# An antibody Fv against a helical face of a GIY-YIG nuclease

A tryptophan is the only aromatic residue in a mostly helical site on the target, a GIY-YIG nuclease family protein from Pseudomonadota. Around it, aliphatic side chains mingle with polar and charged ones. All structures and binding effects described here were computed, and none was measured.

Target sequence: MTDWQQPWFVYLLECTSGRIYTGVTPVVDRRITQHVKGRGALFTKINRPTRLLAAKPFASQHEAMKIEKQVKKAGAVEKRTLAAIWASQHPLSPDAQALFNS

Starting antibody Fv: VH: EVQLVESGGGLVKPGGSLRLSCAASGFTFSDYLMHWVRQTPEKRLEWVATINAGGSSTYFPDSVKGRFTISRDNAKNSLYLQMNSLRAEDTAVYYCARDLTPRKGYAVFTMDVWGQGTTVTVSS VL: DIVMTQTPLSLSVTPGQPASISCKSSQRVDFLINVSVLNWYLQKPGQSPQLLIYYVNIRASGVPDRFSGSGSGTDFTLKISRVEAEDVGVYYCMQGIYHKATFGGGTKVEIK

The predicted pose of the binder on its target:
């Protein structure tokens, strides 16, 4: 692997309904801002995001999208467990959390 | 500081019953899954029970299922283990332990804070 | 149940020398997608167990950086880069996936 590739993140958001949104992005802070402003996804327009639970980097968009599909199939308890493990391994920026309620 | 203090251990005959208690302090007890883990005289560690933060879900290994029950009183910051139909192989030091992550039940158990233990001896 | 097998059963180490403990599971200790979840505990003489490493390689609060964990799937390792007198005790690995927990048989570490 000699070619540079930017990392892609799989991330998990807690929403007002208590439901969990799974998404992918190369830039977490920008994507969170879109969600908070109602410019993200239909799911998060209906279920307002309240907290970033986790974001894990992957080497490529293709890998991140594959992981996203698998995570979306998991139940709520499993998604929260995964988020706790990922957040322990990849601590979240305080700046990202501030985007929800400063 | 987080503290867990077990009590209720003692000597009991096979077939008997015993109730263990664990007093918790220094953290929001009602946010955490709680565990019981025992250590045999051979120094093996064996998980024996878990209860979720709200008390609605419990988990046991096959070795004690049907004989042991776990409960909690969140108003009193207390965890309990009811042990019935005790056998010689239940002889151990019983530890109360807190799970690492607070809030709702997780699918992965990790004991981060342990009490000092209470000794249960099952002997004729 | 997932069986956890530790080797060696005991280690006698000169102070300042490295130590390595192996933990092997009878089946993968993966949670969901390739996320290995393996913990290490230390029980010092006369004390209760204490969490040392969780989720394979994350040191618990207050654990010195001479302790490190590695591995995936079924094979896991705890390393102590330079053993000190305070590191004496019994080390246990543990897995807790899917609402069940099983411990390894323990590895006793002594200073010679």

The prefixes H: and L: mark the antibody's heavy and light chains, and target residues carry no prefix. Numbering is sequential along each chain. Each mutant was compared with the baseline, the best design up to that point.

## L:Phe31His and L:Ile58Tyr

Combining L:Phe31His with L:Ile58Tyr gave a large predicted loss of binding. In CDR-L1, the phenylalanine had rested against Glu78, Thr81 and Leu82, while the CDR-L2 isoleucine had met Ser88 and Gln89. The mutant could not be placed reliably on the target. A more polar ring at the first position or extra bulk at the second may have been responsible.

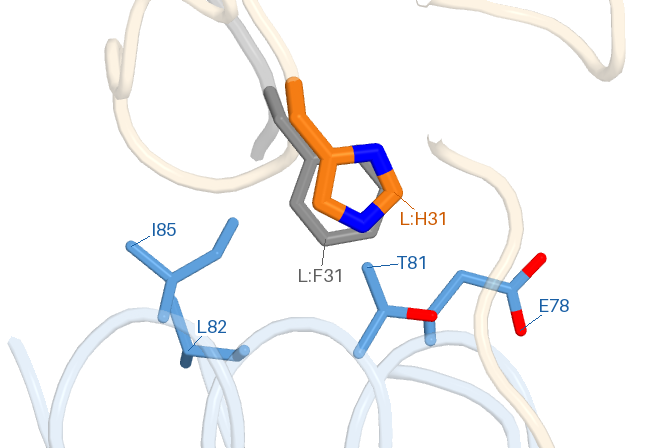
L:Phe31His is shown with the old side chain gray, the new one orange, and target residues Glu78, Thr81, Leu82 and Ile85 blue. The close-ups each come from a single predicted structure, whose polar contacts are dashed; the text counts only contacts that most of the models share.

## L:Val37Met

The L:Val37Met mutant was expected to be a weaker binder. This CDR-L1 valine had only grazed Ile85, yet with methionine the binding geometry became uncertain. So slight a contact hardly explained the loss, although the longer side chain might have disturbed the loop.

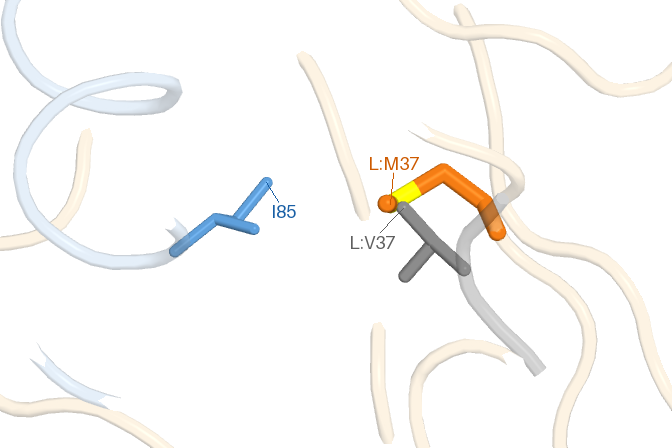
L:Val37Met is shown beside target Ile85.

## H:Ala107Asn and L:Phe31Ile

Together, H:Ala107Asn and L:Phe31Ile were predicted to diminish binding. The CDR-H3 alanine had hydrogen-bonded through its backbone to Thr81, which the phenylalanine also covered, along with Glu78 and Leu82. No dependable complex emerged, and either substitution could have unsettled the fit around this shared threonine.

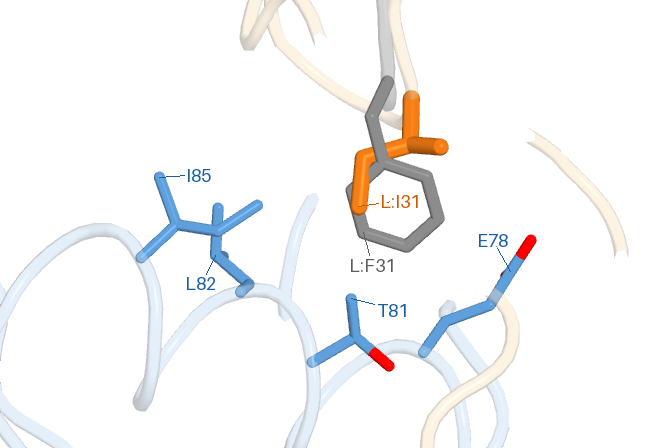
L:Phe31Ile appears with target Glu78, Thr81, Leu82 and Ile85.

## H:Tyr106Trp and H:Val108Trp

With H:Tyr106Trp and H:Val108Trp, the Fv was expected to be a much weaker binder. Both original CDR-H3 residues had leaned on Thr81, and the tyrosine also reached Ala84. Two indole rings may have been too bulky here, though the mutant's position was too uncertain to confirm this.

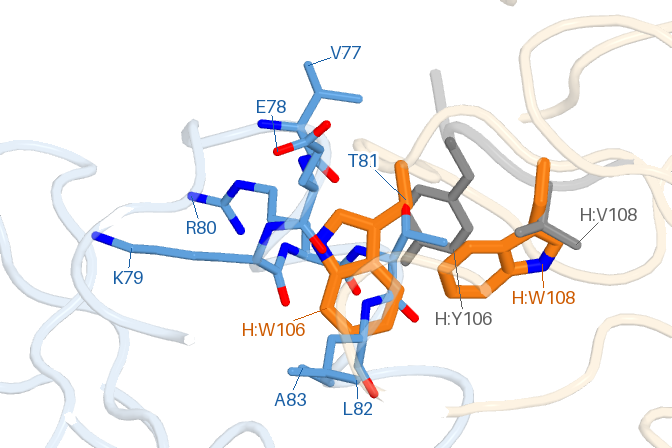
H:Tyr106Trp and H:Val108Trp are laid onto the baseline pose, beside target residues Val77 through Ala83.

## L:Ile33Leu

L:Ile33Leu left predicted binding essentially unchanged, and the starting design remained the baseline. Isoleucine at this CDR-L1 position had contacted Ile67 and Gln70. Leucine kept Gln70 but exchanged Ile67 for Leu82 and Trp86, apparently an even trade between side chains of equal size.

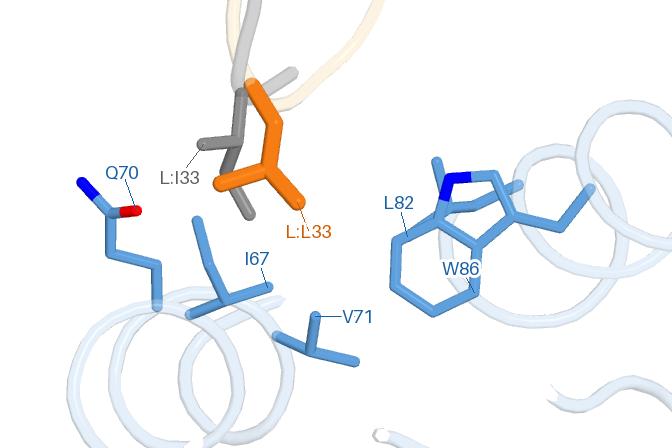
L:Ile33Leu is shown among target Ile67, Gln70, Val71, Leu82 and Trp86.

## H:Gly105Leu and L:Leu32Arg

A large predicted loss followed H:Gly105Leu and L:Leu32Arg. The CDR-H3 glycine had brushed Val77, and the CDR-L1 leucine had nestled against Ala74, Glu78 and Leu82. The mutant had no well-defined placement. Burying arginine's charge could have been costly even near Glu78, as could losing glycine's backbone freedom.

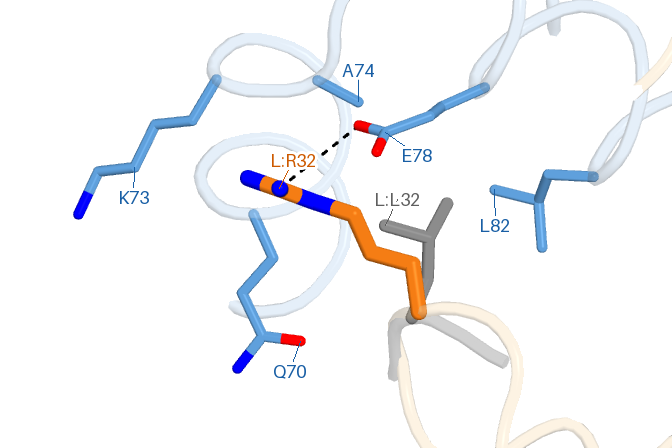
L:Leu32Arg appears with target Gln70, Lys73, Ala74, Glu78 and Leu82.

## L:Tyr55Met

L:Tyr55Met was predicted to diminish binding. The CDR-L2 tyrosine had spanned Ile85 and Ser88, whereas methionine held only Ile85. Elsewhere, L:Ile58 lost Ser88 and H:Tyr106 lost Ala84, suggesting that the broad ring helped seat this end of the helix. H:Ala107 gained contact with Glu78 and H:Arg103 no longer lay near the like-charged Arg51, but these changes evidently did not compensate.

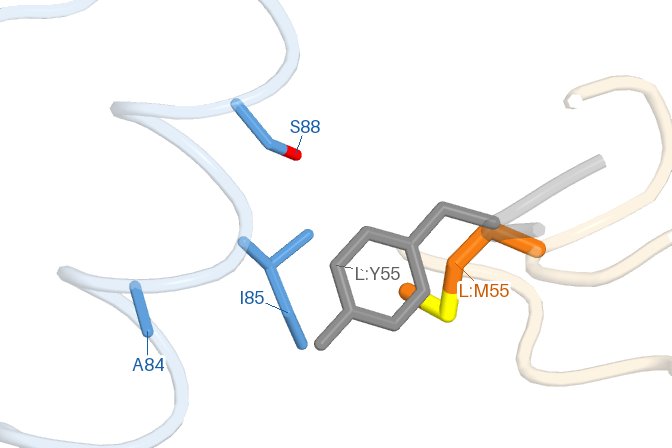
L:Tyr55Met is shown beside target Ala84, Ile85 and Ser88.

## L:Ile33Ala

L:Ile33Ala produced a predicted gain and was carried into the baseline. Alanine kept isoleucine's contact with Ile67, gave up Gln70 and picked up Leu82, while L:Phe31 now reached Ile85 as well. Trimming the side chain to a methyl group probably let CDR-L1 settle more closely against the target.

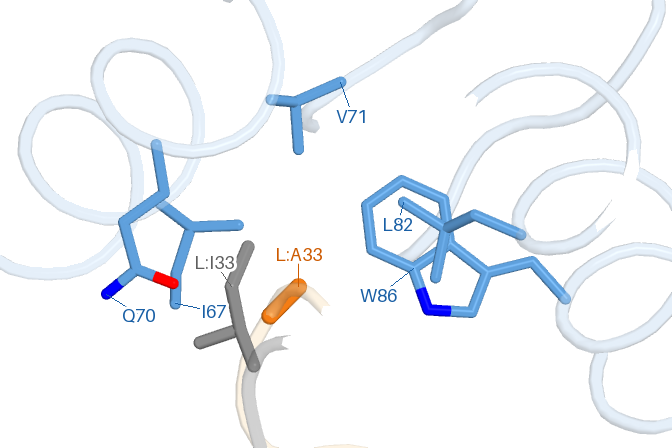
L:Ile33Ala is shown among target Ile67, Gln70, Val71, Leu82 and Trp86.

## L:Ala33Trp

The L:Ala33Trp mutant was expected to be a far weaker binder. Alanine had fitted against Ile67 and Leu82, but tryptophan yielded no trustworthy complex. With alanine ahead of isoleucine, leucine level with isoleucine and tryptophan faring badly, limited space was the simplest interpretation.

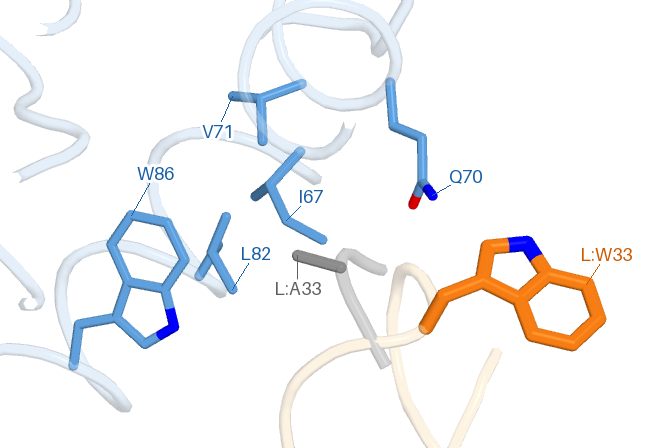
L:Ala33Trp is laid onto the baseline pose, with target Ile67, Gln70, Val71, Leu82 and Trp86.

## L:Val35Gly

L:Val35Gly was predicted to diminish binding sharply. In this baseline, the CDR-L1 valine made only glancing contact with Lys56, Leu82, Ile85, Trp86 and Gln89. The glycine mutant could not be positioned with confidence. Removing the side chain may have left a gap or made the loop too flexible.

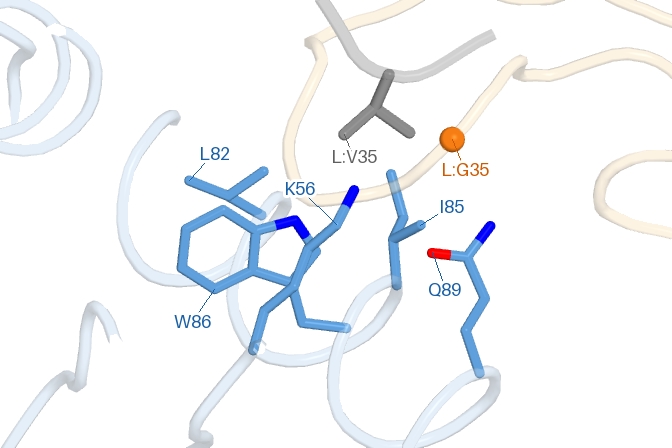
L:Val35Gly is overlaid on the baseline pose, with target Lys56, Leu82, Ile85, Trp86 and Gln89.

## L:Leu32Tyr and L:Tyr55Asp

Pairing L:Leu32Tyr with L:Tyr55Asp brought a large predicted loss. The leucine had lain against Val71, Ala74, Glu78 and Leu82, and the tyrosine against Ile85 and Ser88. The new arrangement was unresolved, leaving both crowding at the first position and a carboxylate beside nonpolar Ile85 as plausible causes.

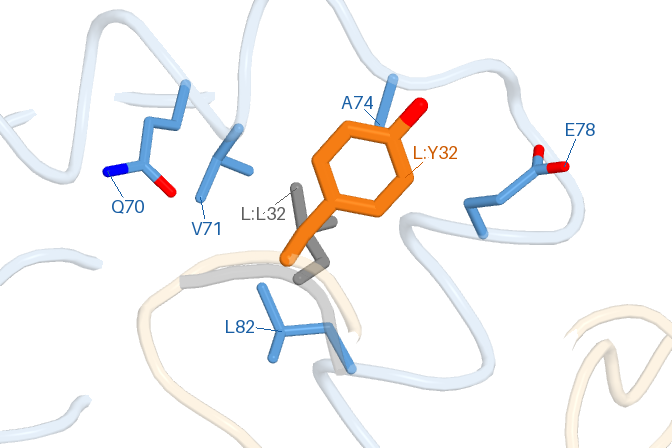
L:Leu32Tyr appears with target Gln70, Val71, Ala74, Glu78 and Leu82.

## L:Leu32Phe

L:Leu32Phe was expected to make the Fv a weaker binder. Phenylalanine retained leucine's partners, Val71, Ala74, Glu78 and Leu82, but neighboring L:Ala33 lost touch with Ile67. The flat, rigid ring seemed to fit only at its neighbor's expense.

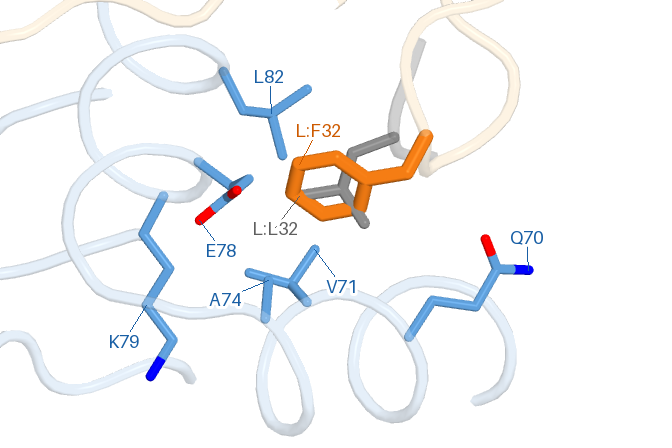
L:Leu32Phe is shown among target Gln70, Val71, Ala74, Glu78, Lys79 and Leu82.

## H:Val108Asn and L:Ala33Leu

The mutant carrying H:Val108Asn and L:Ala33Leu showed a large predicted loss. Valine had contacted Thr81, and alanine Ile67 and Leu82; their replacements could not be located reliably. Leucine restored bulk that earlier comparisons had disfavored, while asparagine put an amide in place of a nonpolar contact, so both may have contributed.

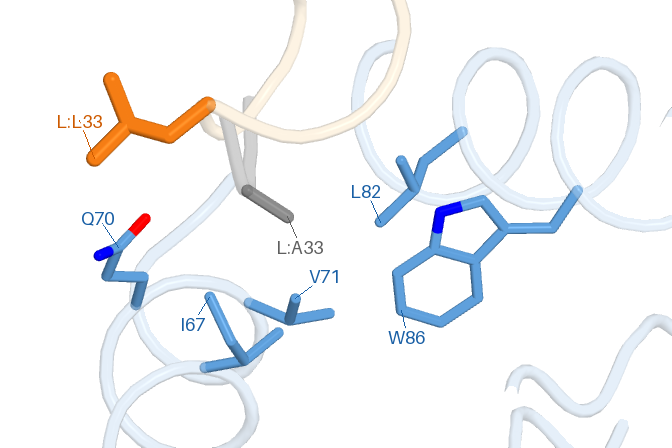
L:Ala33Leu is laid onto the baseline pose, with target Ile67, Gln70, Val71, Leu82 and Trp86.

## L:Leu32Ser and L:Ile58Tyr

L:Leu32Ser and L:Ile58Tyr together were predicted to diminish binding greatly. No convincing complex remained. Serine was probably too small and polar to cover Val71, Ala74, Glu78 and Leu82 as leucine had, but tyrosine might also have spoiled isoleucine's fit against Ser88 and Gln89.

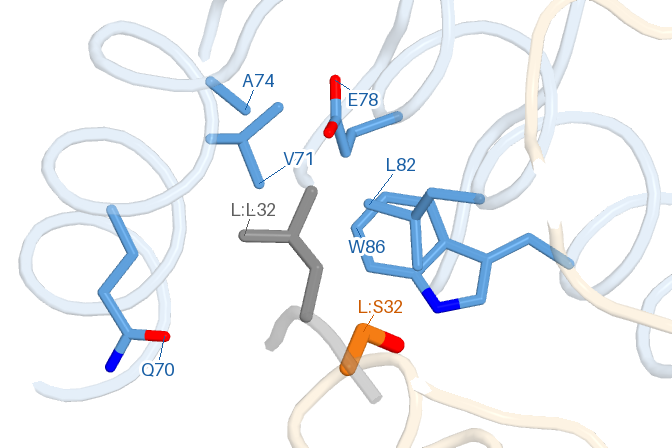
L:Leu32Ser is overlaid on the baseline pose, with target Gln70, Val71, Ala74, Glu78, Leu82 and Trp86.

## H:Tyr106Ser and L:Val35Thr

With H:Tyr106Ser and L:Val35Thr, the Fv was expected to be a stronger binder, and both substitutions entered the baseline. Serine gave up tyrosine's contact with Ala84 and merely skimmed Val77 and Thr81. Where valine had made only light contacts, threonine pressed against Leu82 and hydrogen-bonded to Trp86. H:Val108 also gained Ile85, and L:Ala33 gained Trp86.

Threonine's valine-like shape and added hydroxyl plausibly suited a nonpolar surface with a hydrogen-bonding partner in it. A less bulky CDR-H3 could also have helped, and neither substitution was tested alone.

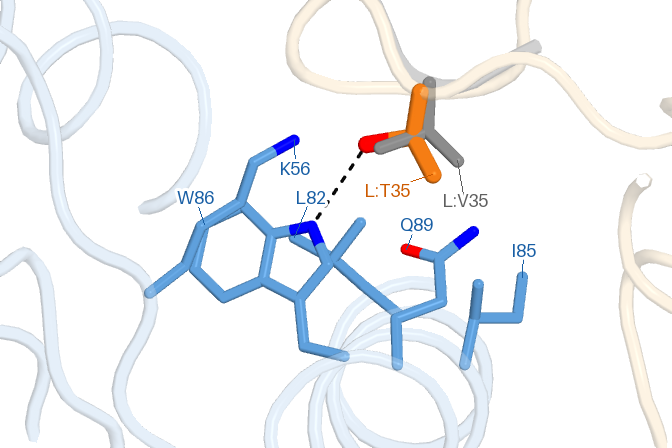
L:Val35Thr appears with target Lys56, Leu82, Ile85, Trp86 and Gln89.

## H:Arg103Tyr and L:Phe31Asp

H:Arg103Tyr with L:Phe31Asp led to a large predicted loss. The CDR-H3 arginine had no persistent target partner in this baseline, whereas the phenylalanine covered Glu78, Thr81, Leu82 and Ile85. Trading that ring for a negative charge near Glu78 was a likely cause, but the paired substitution and an ill-defined complex left this unproven.

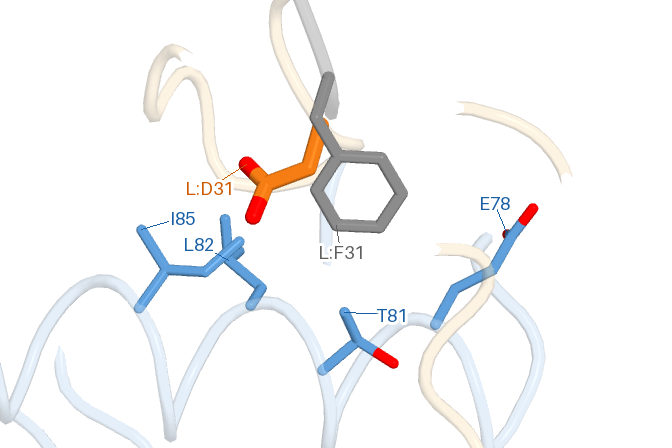
L:Phe31Asp is laid onto the baseline pose, with target Glu78, Thr81, Leu82 and Ile85.

## L:Phe31Ile and L:Tyr54Val

The combination of L:Phe31Ile and L:Tyr54Val was expected to give a weaker binder. Isoleucine kept Thr81, Leu82 and Ile85 but fell short of Glu78, and the framework valine lost tyrosine's faint contact with Ser88. L:Thr35 gained Ile85, while L:Ala33 parted from Leu82 and Trp86. One or both of the smaller side chains may have shifted the seating of CDR-L1.

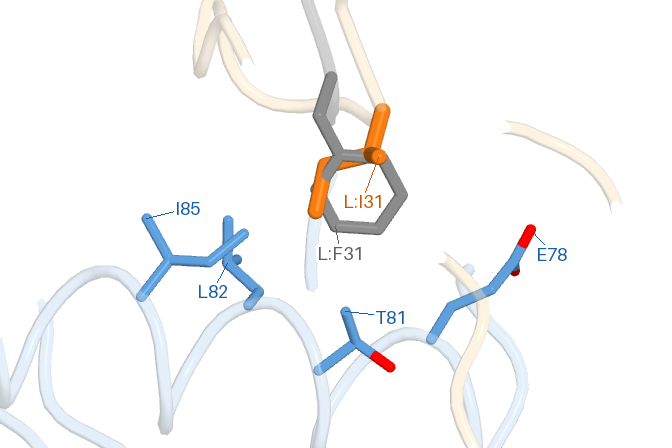
L:Phe31Ile is shown beside target Glu78, Thr81, Leu82 and Ile85.

## H:Arg103Leu and H:Gly105Glu

H:Arg103Leu and H:Gly105Glu were predicted to boost binding, and both were kept. Leucine lightly touched Arg80, Thr81 and Ala84, where arginine had held no lasting contact. Glutamate lay against Val77, which glycine had only brushed. Besides adding contact, the pair made CDR-H3 more negative, which may have suited a surface bearing Arg51 and Arg80. Their separate contributions were unknown.

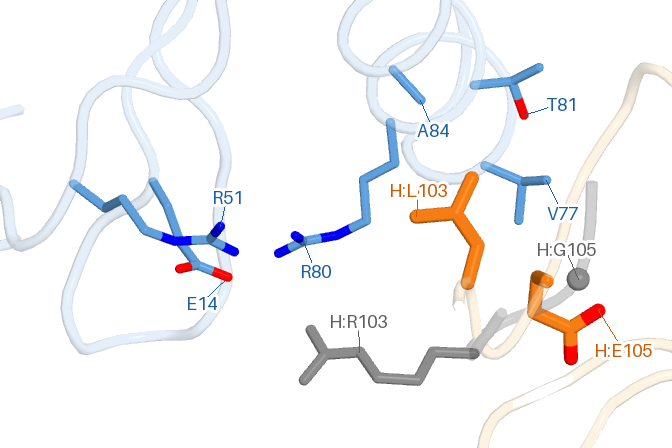
H:Arg103Leu and H:Gly105Glu appear with target Glu14, Arg51, Val77, Arg80, Thr81 and Ala84.

## The resulting design

The best design of the series carried H:Arg103Leu, H:Gly105Glu, H:Tyr106Ser, L:Ile33Ala and L:Val35Thr. It was expected to be a much stronger binder than the starting Fv, and its interface was modelled with confidence.

Final sequences: VH: EVQLVESGGGLVKPGGSLRLSCAASGFTFSDYLMHWVRQTPEKRLEWVATINAGGSSTYFPDSVKGRFTISRDNAKNSLYLQMNSLRAEDTAVYYCARDLTPLKESAVFTMDVWGQGTTVTVSS VL: DIVMTQTPLSLSVTPGQPASISCKSSQRVDFLANTSVLNWYLQKPGQSPQLLIYYVNIRASGVPDRFSGSGSGTDFTLKISRVEAEDVGVYYCMQGIYHKATFGGGTKVEIK

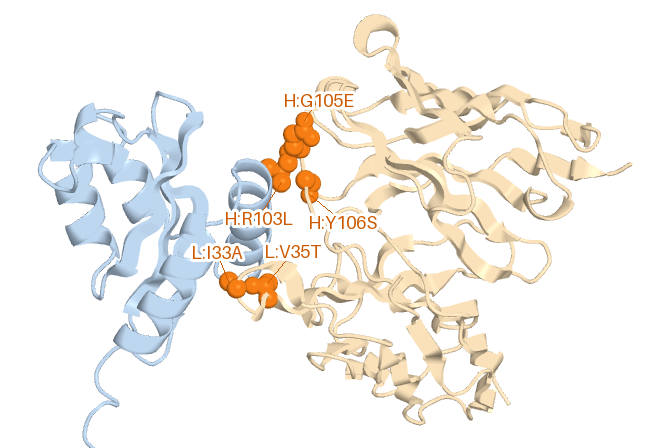
The whole final complex is shown with the target pale blue, the antibody pale orange, and side chains that differ from the start as orange spheres.

## What this target wants from a binder

The predictions favored close, largely nonpolar contact along the helix bearing Thr81, Leu82, Ile85 and Trp86, with CDR-L1 carrying much of the interface. They preferred leucine over phenylalanine at L:32 and a small alanine at L:33. The best design kept phenylalanine across the helix at L:31, although its replacements were tested only in pairs. At L:35 it used a compact, branched threonine that could hydrogen-bond to Trp86.

In CDR-L2, the favored residues were an aromatic L:Tyr55 over Ile85 and Ser88 and an aliphatic L:Ile58 beside Ser88 and Gln89. CDR-H3 held Thr81 through the backbone hydrogen bond of H:Ala107 and the small nonpolar side chains at H:107 and H:108. On the evidence of paired substitutions, that loop did best with uncharged leucine at H:103, glutamate against Val77 at H:105 and a small serine at H:106.

The clearest choices to avoid, each a predicted loss on its own, were phenylalanine at L:32, tryptophan at L:33, glycine at L:35 and methionine at L:37 or L:55. Double mutants argued less directly against polar or charged residues at L:31 and L:32, tyrosine at L:58 and paired tryptophans in CDR-H3. Overall, the predictions rewarded side chains sized to the available space more than added hydrophobic bulk.